Interviewer: A tyrosine sits on a strand in the middle of this site, with hydrophobic and acidic residues around it. It belongs to our target, a DUF6292 domain-containing protein from Kutzneria.

The target sequence is: MTIDPHSQSALGLGCYVAAVAEALQIPEHAVGFEVCELSSAYFALSVRSPNFPEHDLMLLWDERYGWSIGVETDPAALPVTLAYLGGDLLPDPESVREFVEDLVHSRYPGQPDPPRFTERATLPTRLTRYAVGVTRPPR

The starting binder, a 79-residue miniprotein, is: MSFEEVKKESLEIQRIYKEDKEEADKNVDEFLERLRELLREYYKIGIESEEADRLHLLIDMLLGKFKERRYELRERERQ

Structure prediction before any mutation:
Amino acid sequence: MTIDPHSQSALGLGCYVAAVAEALQIPEHAVGFEVCELSSAYFALSVRSPNFPEHDLMLLWDERYGWSIGVETDPAALPVTLAYLGGDLLPDPESVREFVEDLVHSRYPGQPDPPRFTERATLPTRLTRYAVGVTRPPR
Amino acid sequence: MSFEEVKKESLEIQRIYKEDKEEADKNVDEFLERLRELLREYYKIGIESEEADRLHLLIDMLLGKFKERRYELRERERQ
């Protein structure tokens, strides 16, 4: 387990996910995350891809592959990942917003194959930084 | 659980969500808890493949859908 569910890094994941939701203007009830053996987050998108107008999209994050967008398929089939953002496990929330915008406008952002991130050991420390800002006065 | 068992149950929950709204709504909390259990079983199995990645995606998508539905149901009861 990379992230302890009772740690500052787990609090930090919640804060990071909230920052991304804010950038995307997604209400908190459409967002969630799980801290298990691997941590993941999921965001219900209110927009659909023009290439899949009958199917819901979902924005996802996990500590193995980072950000991706998936599309549901029929009820008897597994869903499909349309794109992985790549680049960084914890990009700025604005970069995630741009990724979603590009995909729903058929600009083919990111990459088709899952990225390989080799520096996952720093993830808890990076996440903790998002928790520290919670106790400071707003500017 | 085996990979095939996690996959079968996850797909059955997807079918219920899409095709049996009364059962999905009646049991939303139970499905959320079961999906979290399936996610833990998925991680214990540890298979790495395209199909495993797609199963993980299904479980996460269903968690999101049932969580949002639970919120909607609770809001209706408050009104």
């Amino acid at each position: 387990m990379t992230i302890d569910p009772h740690s500052q890094s787990a609090l930090g994941l919640g804060c990071y996910v909230a920052a991304v939701a804010e950038a995307l203007q997604i209400p908190e009830h459409a967002v969630g995350f799980e801290v298990c053996e691997l941590s993941s987050a999921y965001f219900a998108l209110s927009v659909r891809s023009p290439n899949f107008p009958e199917h819901d999209l979902m924005l996802l994050w996990d500590e193995r592959y980072g950000w991706s967008i998936g599309v549901e398929t029929d009820p008897a089939a597994l869903p499909v990942t349309l794109a992985y953002l790549g680049g960084d496990l914890l990009p700025d929330p604005e970069s995630v917003r741009e990724f979603v915008e590009d995909l729903v406008h058929s600009r083919y952002p990111g990459q088709p194959d899952p990225p390989r991130f080799t520096e996952r050991a720093t993830l808890p420390t990076r996440l903790t930084r998002y928790a520290v800002g919670v106790t400071r006065p707003p500017r | 659980m085996s990979f095939e068992e996690v996959k079968k149950e996850s797909l059955e929950i997807q079918r219920i969500y899409k095709e049996d709204k009364e059962e999905a709504d009646k049991n939303v909390d139970e499905f959320l808890e079961r999906l979290r259990e399936l996610l833990r079983e998925y991680y214990k199995i540890g298979i790495e493949s395209e199909e495993a990645d797609r199963l993980h995606l299904l479980i996460d998508m269903l968690l999101g859908k049932f969580k949002e539905r639970r919120y909607e149901l609770r809001e209706r009861e408050r009104q």

How do they meet?

Designer: That tyrosine is the target's Tyr42. The binder lays its third helix across those strands, while its first helix reaches a neighbouring loop and its second touches the sheet's edge. Every structure and change in binding here is computed, not measured. Each round alters the template, the best design so far.

Interviewer: Take the binder's glutamine 14 to arginine, in the first helix. Tighter or looser?

Designer: Looser, in the prediction, so the template stays. Arginine keeps the hydrogen bonds to the backbone of target Pro75 and Ala77, but binder Leu11 and Lys18 lose their packing on that loop. The longer side chain may unsettle its neighbours.

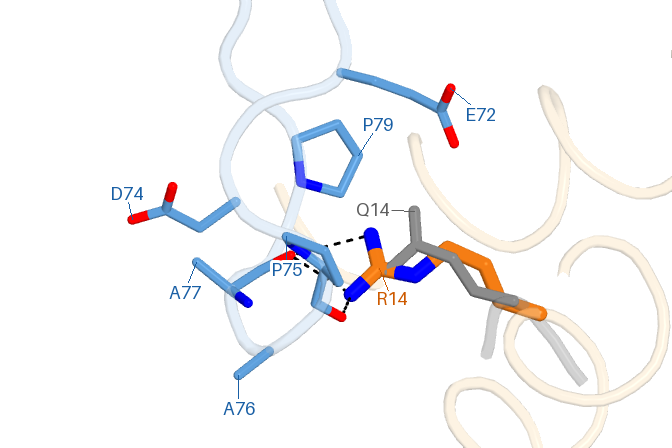
Glutamine 14 to arginine near target Pro75 and Ala77, with the old side chain gray, the new one orange and target residues blue. Throughout, dashed lines are the polar contacts of just the one model drawn; a bond that most other predictions lack is treated as absent in the text.

Interviewer: True or false: aspartate 60 to methionine, with glutamate 68 to leucine, weakens binding.

Designer: False; predicted binding tightens, and this becomes the template. In the third helix, Met60 keeps the contact with target Leu60 and adds Ser40, while position 68 still only grazes the target. Removing two acids facing a fairly acidic target plausibly helps, though neither replacement can be credited alone.

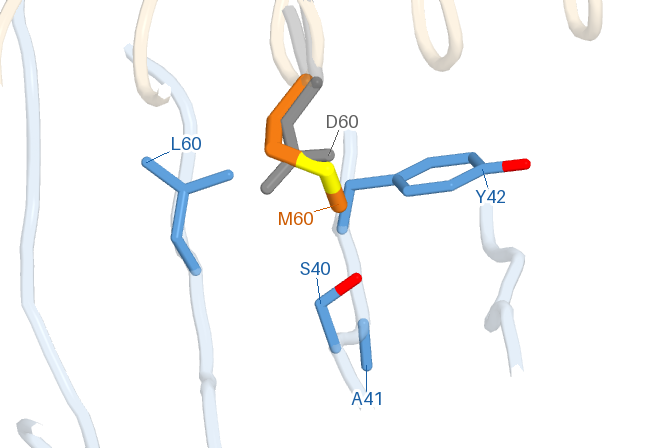
Aspartate 60 to methionine beside target Ser40, Tyr42 and Leu60.

Interviewer: Is arginine 54 to lysine, in the same helix, bad news?

Designer: Neither good nor bad, as modelled, and it is not kept. Lysine still rests on target Leu78 but drops the backbone hydrogen bonds to Leu78 and Pro79, so those seem dispensable.

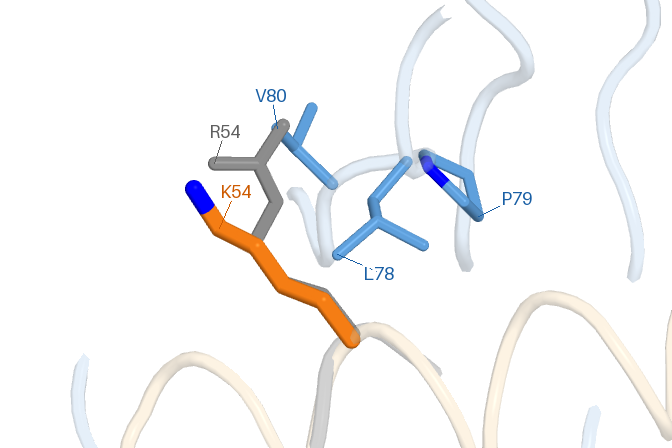
Arginine 54 to lysine beside target Leu78 and Pro79.

Interviewer: Does arginine 36 to phenylalanine, in the second helix, improve recognition?

Designer: No, predicted recognition is about level, and Arg36 stays. The ring lies against target Glu34 without arginine's salt bridge. Binder Lys67 now pairs with that glutamate, perhaps compensating.

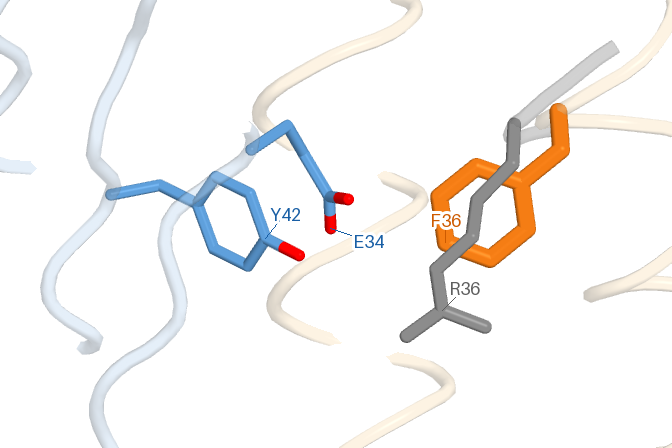
Arginine 36 to phenylalanine near target Glu34 and Tyr42.

Interviewer: Does methionine 61 to lysine favour binding or disfavour it?

Designer: The prediction disfavours it, so we keep Met61. From the third helix, methionine nestles among target Met58, Val71, Glu72 and Pro79. Lysine loses Val71 and Pro79 and touches Tyr42 instead. A charged tip probably suits this largely hydrophobic hollow poorly.

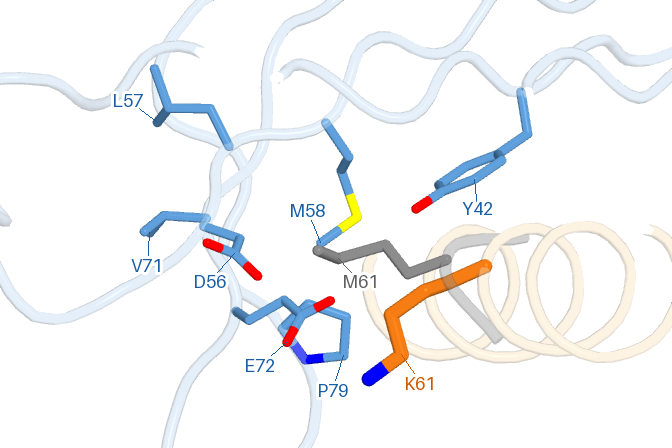
Methionine 61 to lysine among target Tyr42, Met58, Val71, Glu72 and Pro79.

Interviewer: And glutamate 19 to alanine, in the first helix: tighter or looser?

Designer: Neither; computed affinity roughly matches the template, which stands. Glutamate only brushes target Pro75 and alanine makes no lasting contact, so little is at stake.

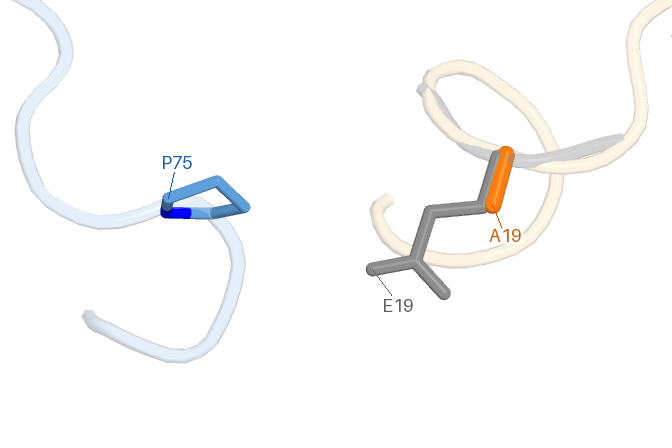
Glutamate 19 to alanine near target Pro75.

Interviewer: True or false: lysine 67 to tyrosine binds less tightly.

Designer: False; it is predicted to bind more tightly and becomes the template. Lysine, in the third helix, lies on target Val31 and Gly32. Tyrosine covers Gly32 and Tyr42 and hydrogen-bonds to Glu34, while binder Met61 gains target Gly70 and binder Leu68 gains target Ala44. Glycine leaves a flat opening on a strand, which likely suits a ring.

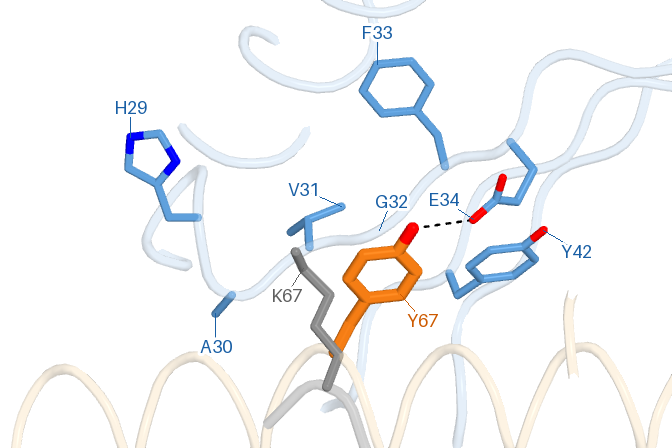
Lysine 67 to tyrosine by target Gly32, Glu34 and Tyr42.

Interviewer: Is glutamine 14 to valine, with methionine 61 to threonine, bad news?

Designer: Yes, very bad news for predicted binding, and both are dropped. Valine cannot hydrogen-bond to the backbone of target Pro75, and threonine retains only Met58 of methionine's partners. An underfilled hollow is a plausible cause, but the two effects are entangled.

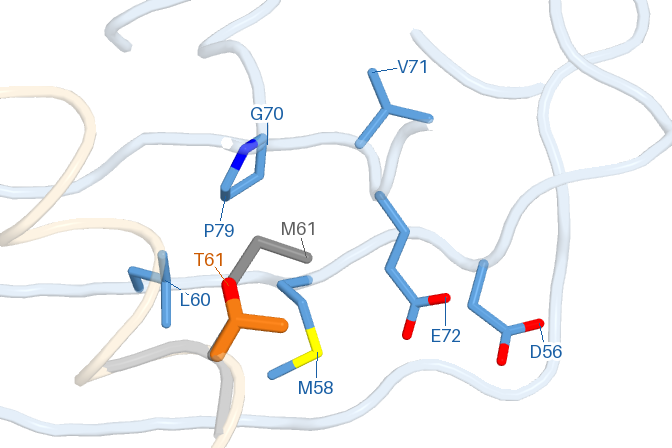
Methionine 61 to threonine among target Met58, Gly70, Val71 and Pro79.

Interviewer: Does glutamate 51 to leucine, with lysine 65 to histidine, improve recognition?

Designer: No, modelled recognition worsens sharply, so the template holds. Both are in the third helix, where position 51 hardly meets target Leu78 either way. Histidine touches target Met58 and hydrogen-bonds to Glu72, but gives up lysine's salt bridges to Asp56 and Glu72. I suspect the lost charge, though it is not isolated.

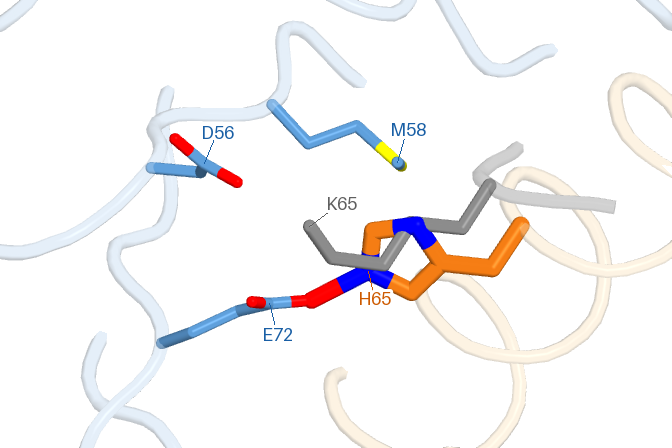
Lysine 65 to histidine near target Asp56, Met58 and Glu72.

Interviewer: Does leucine 11 to glutamate, with arginine 54 to tyrosine, favour binding?

Designer: It disfavours it, computationally, and neither is kept. Position 11 loses its light touch on the target's loop at Ala76 to Leu78. Tyrosine stays on Leu78 without arginine's backbone bonds. Lysine loses those at no evident cost, so the ring's bulk or the new acid may matter more.

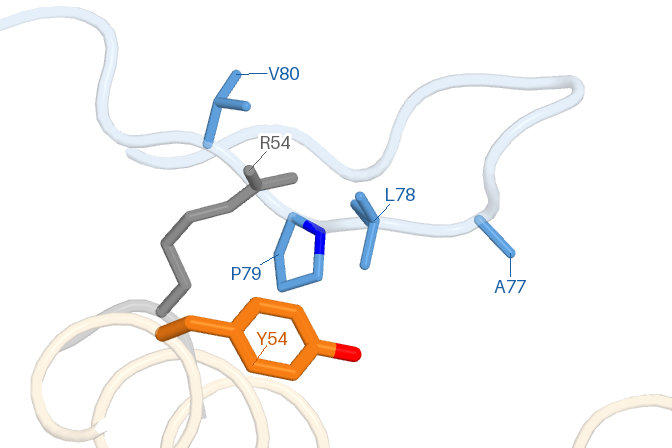
Arginine 54 to tyrosine beside target Leu78 and Pro79.

Interviewer: Methionine 61 to glutamate: tighter or looser?

Designer: Far looser, by prediction, and Met61 remains. Glutamate loses target Gly70, Val71 and Pro79 and brings its charge near Glu72. With either charge faring poorly, this hollow seems to want a nonpolar side chain, and repulsion probably adds to the cost.

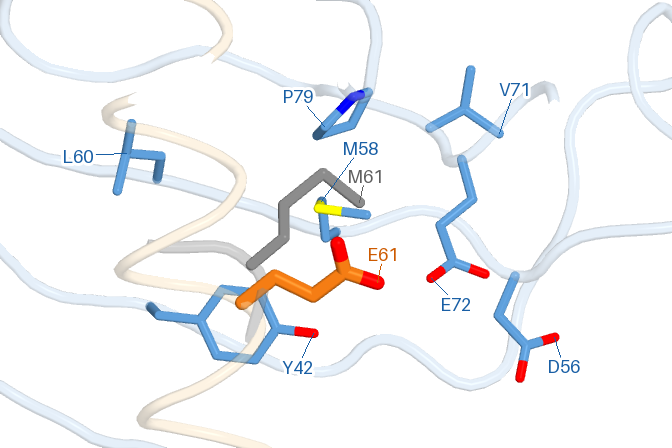
Methionine 61 to glutamate among target Met58, Val71, Glu72 and Pro79.

Interviewer: True or false: glutamate 48 to glutamine, with lysine 65 to glutamate, weakens binding.

Designer: True, predicted binding falls steeply, and the pair is discarded. Position 48, in a binder loop, loses its salt bridge to target Arg64. Position 65 trades bridges to target Asp56 and Glu72 for a like charge beside Glu72. Both undo charge pairing, so the blame cannot be apportioned.

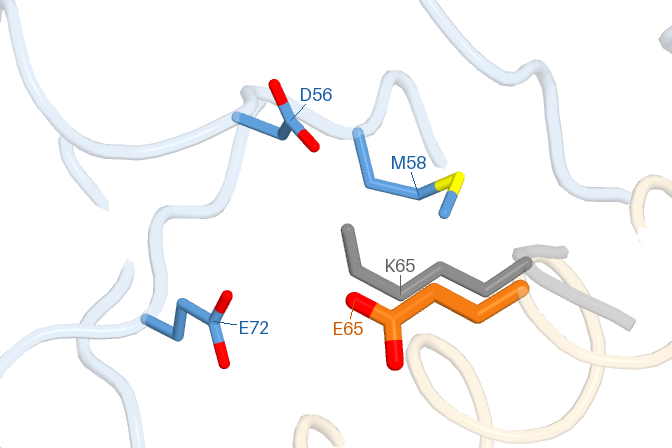
Lysine 65 to glutamate near target Asp56 and Glu72.

Interviewer: Is tyrosine 67 to alanine bad news?

Designer: Yes, the predicted loss is large, so Tyr67 stays. Alanine only skims target His29 and Tyr42, leaving Gly32 uncovered and Glu34 without that hydrogen bond. The extra packing by binder Met61 and Leu68 goes too, suggesting the ring helps seat the helix.

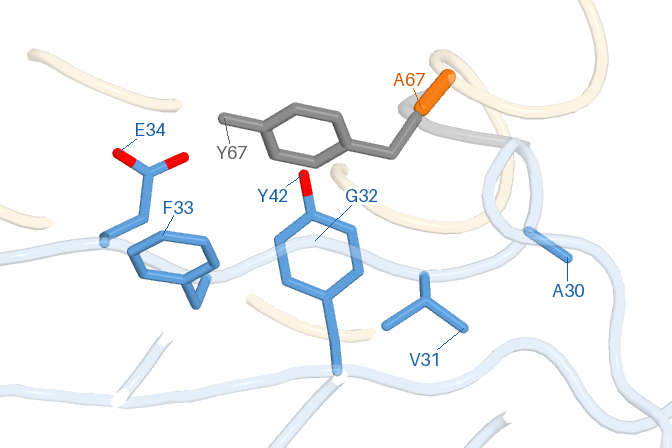
Tyrosine 67 to alanine by target Gly32, Glu34 and Tyr42.

Interviewer: Does leucine 11 to phenylalanine, with arginine 36 to glutamate, improve recognition?

Designer: No, it is expected to be about the same, and the template stands. Phenylalanine settles onto target Ala76, Ala77 and Leu78, while glutamate turns the salt bridge with target Glu34 into a like-charge encounter. These may cancel, or both may matter little.

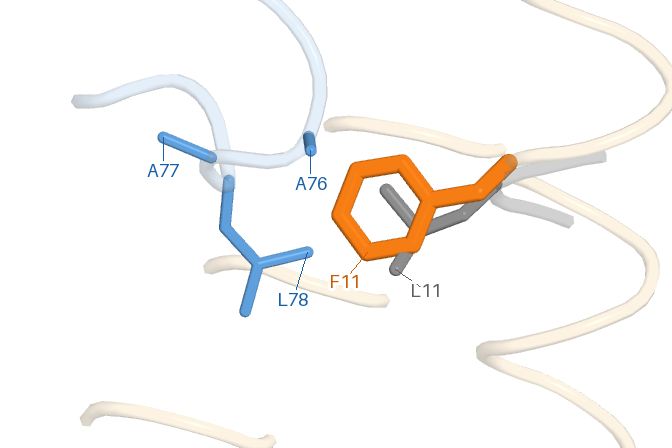
Leucine 11 to phenylalanine beside target Ala76, Ala77 and Leu78.

Interviewer: Does glycine 64 to tyrosine, in the third helix, favour binding or disfavour it?

Designer: It strongly disfavours predicted binding, so glycine stays. The ring adds packing on target Ala30, Tyr42, Ala44 and Met58. Yet binder Glu48 loses target Arg64, binder Tyr43 its bond to target Leu38, and binder Met61 its contact with target Gly70. The ring probably props the helix away from the sheet.

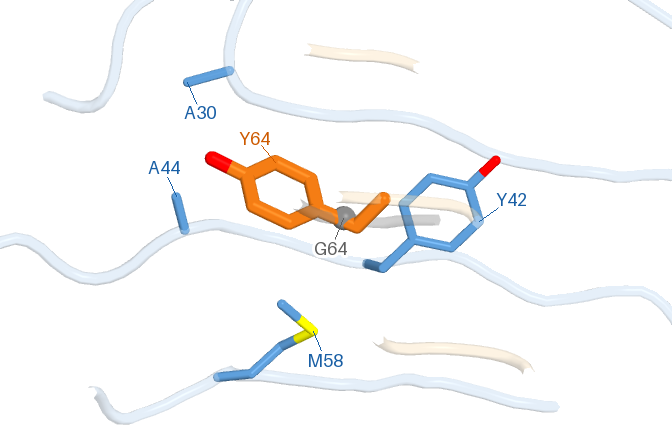
Glycine 64 to tyrosine among target Ala30, Tyr42, Ala44 and Met58.

Interviewer: Leucine 57 to glutamine, with leucine 68 to valine: tighter or looser?

Designer: Much looser in the model, and neither is adopted. From the third helix, Leu57 spans target Leu60, Gly70, Pro79, Val80 and Thr81. Glutamine packs only on Leu60 and hydrogen-bonds to Thr81. Valine shifts from target Ala44 to Ala30, and binder Tyr71 loses target Pro27 and Ala30. Either replacement could be responsible.

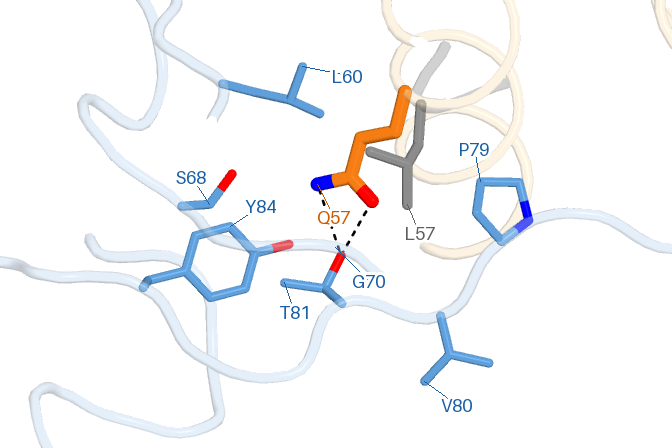
Leucine 57 to glutamine among target Leu60, Pro79, Val80 and Thr81.

Interviewer: True or false: arginine 40 to isoleucine, with leucine 57 to valine, binds less tightly.

Designer: False; predicted binding is roughly equal, and the template is unchanged. Isoleucine, in the second helix, finds target Cys36, where arginine has no stable contact. Valine keeps only target Pro79. Either the gain offsets the loss, or position 57 tolerates a smaller residue that stays nonpolar.

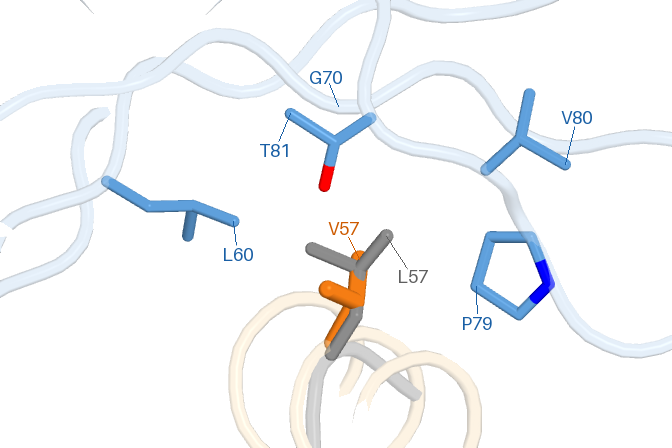
Leucine 57 to valine among target Leu60, Gly70 and Pro79.

Interviewer: Which design comes out best overall?

Designer: The one carrying aspartate 60 to methionine, glutamate 68 to leucine and lysine 67 to tyrosine. It is predicted to bind far better than the start, with a confidently modelled interface.

Its sequence is: MSFEEVKKESLEIQRIYKEDKEEADKNVDEFLERLRELLREYYKIGIESEEADRLHLLIMMLLGKFYLRRYELRERERQ

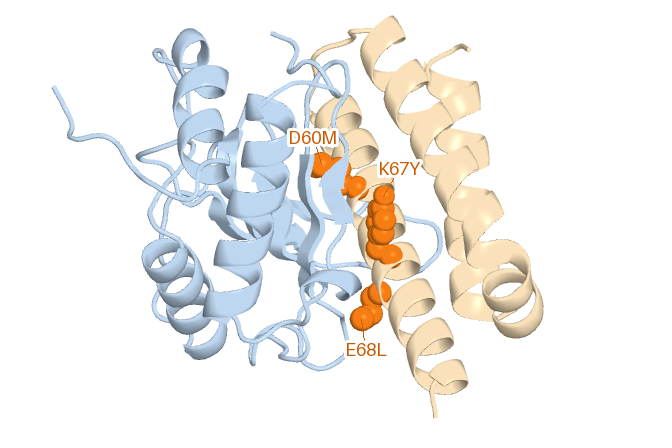
The final complex, with the target pale blue, the binder pale orange and side chains that differ from the start as orange spheres.

Interviewer: So what does this target want from a binder?

Designer: The predictions favour a third helix lying close against the sheet. The clearest preferences are Tyr67 over target Gly32 and Tyr42, a long nonpolar Met61 in the hollow by target Met58 and Pro79, and glycine rather than a bulky ring at 64. Paired replacements also support nonpolar residues at binder 57, 60 and 68, Lys65 facing target Asp56 and Glu72, and perhaps Glu48 facing target Arg64. Binder positions 19 and 36 look tolerant, and 54 accepts lysine. Avoid charge at 61, arginine at 14, alanine at 67, acids near target Glu72, and bulk that gains contacts in one place while displacing those around it.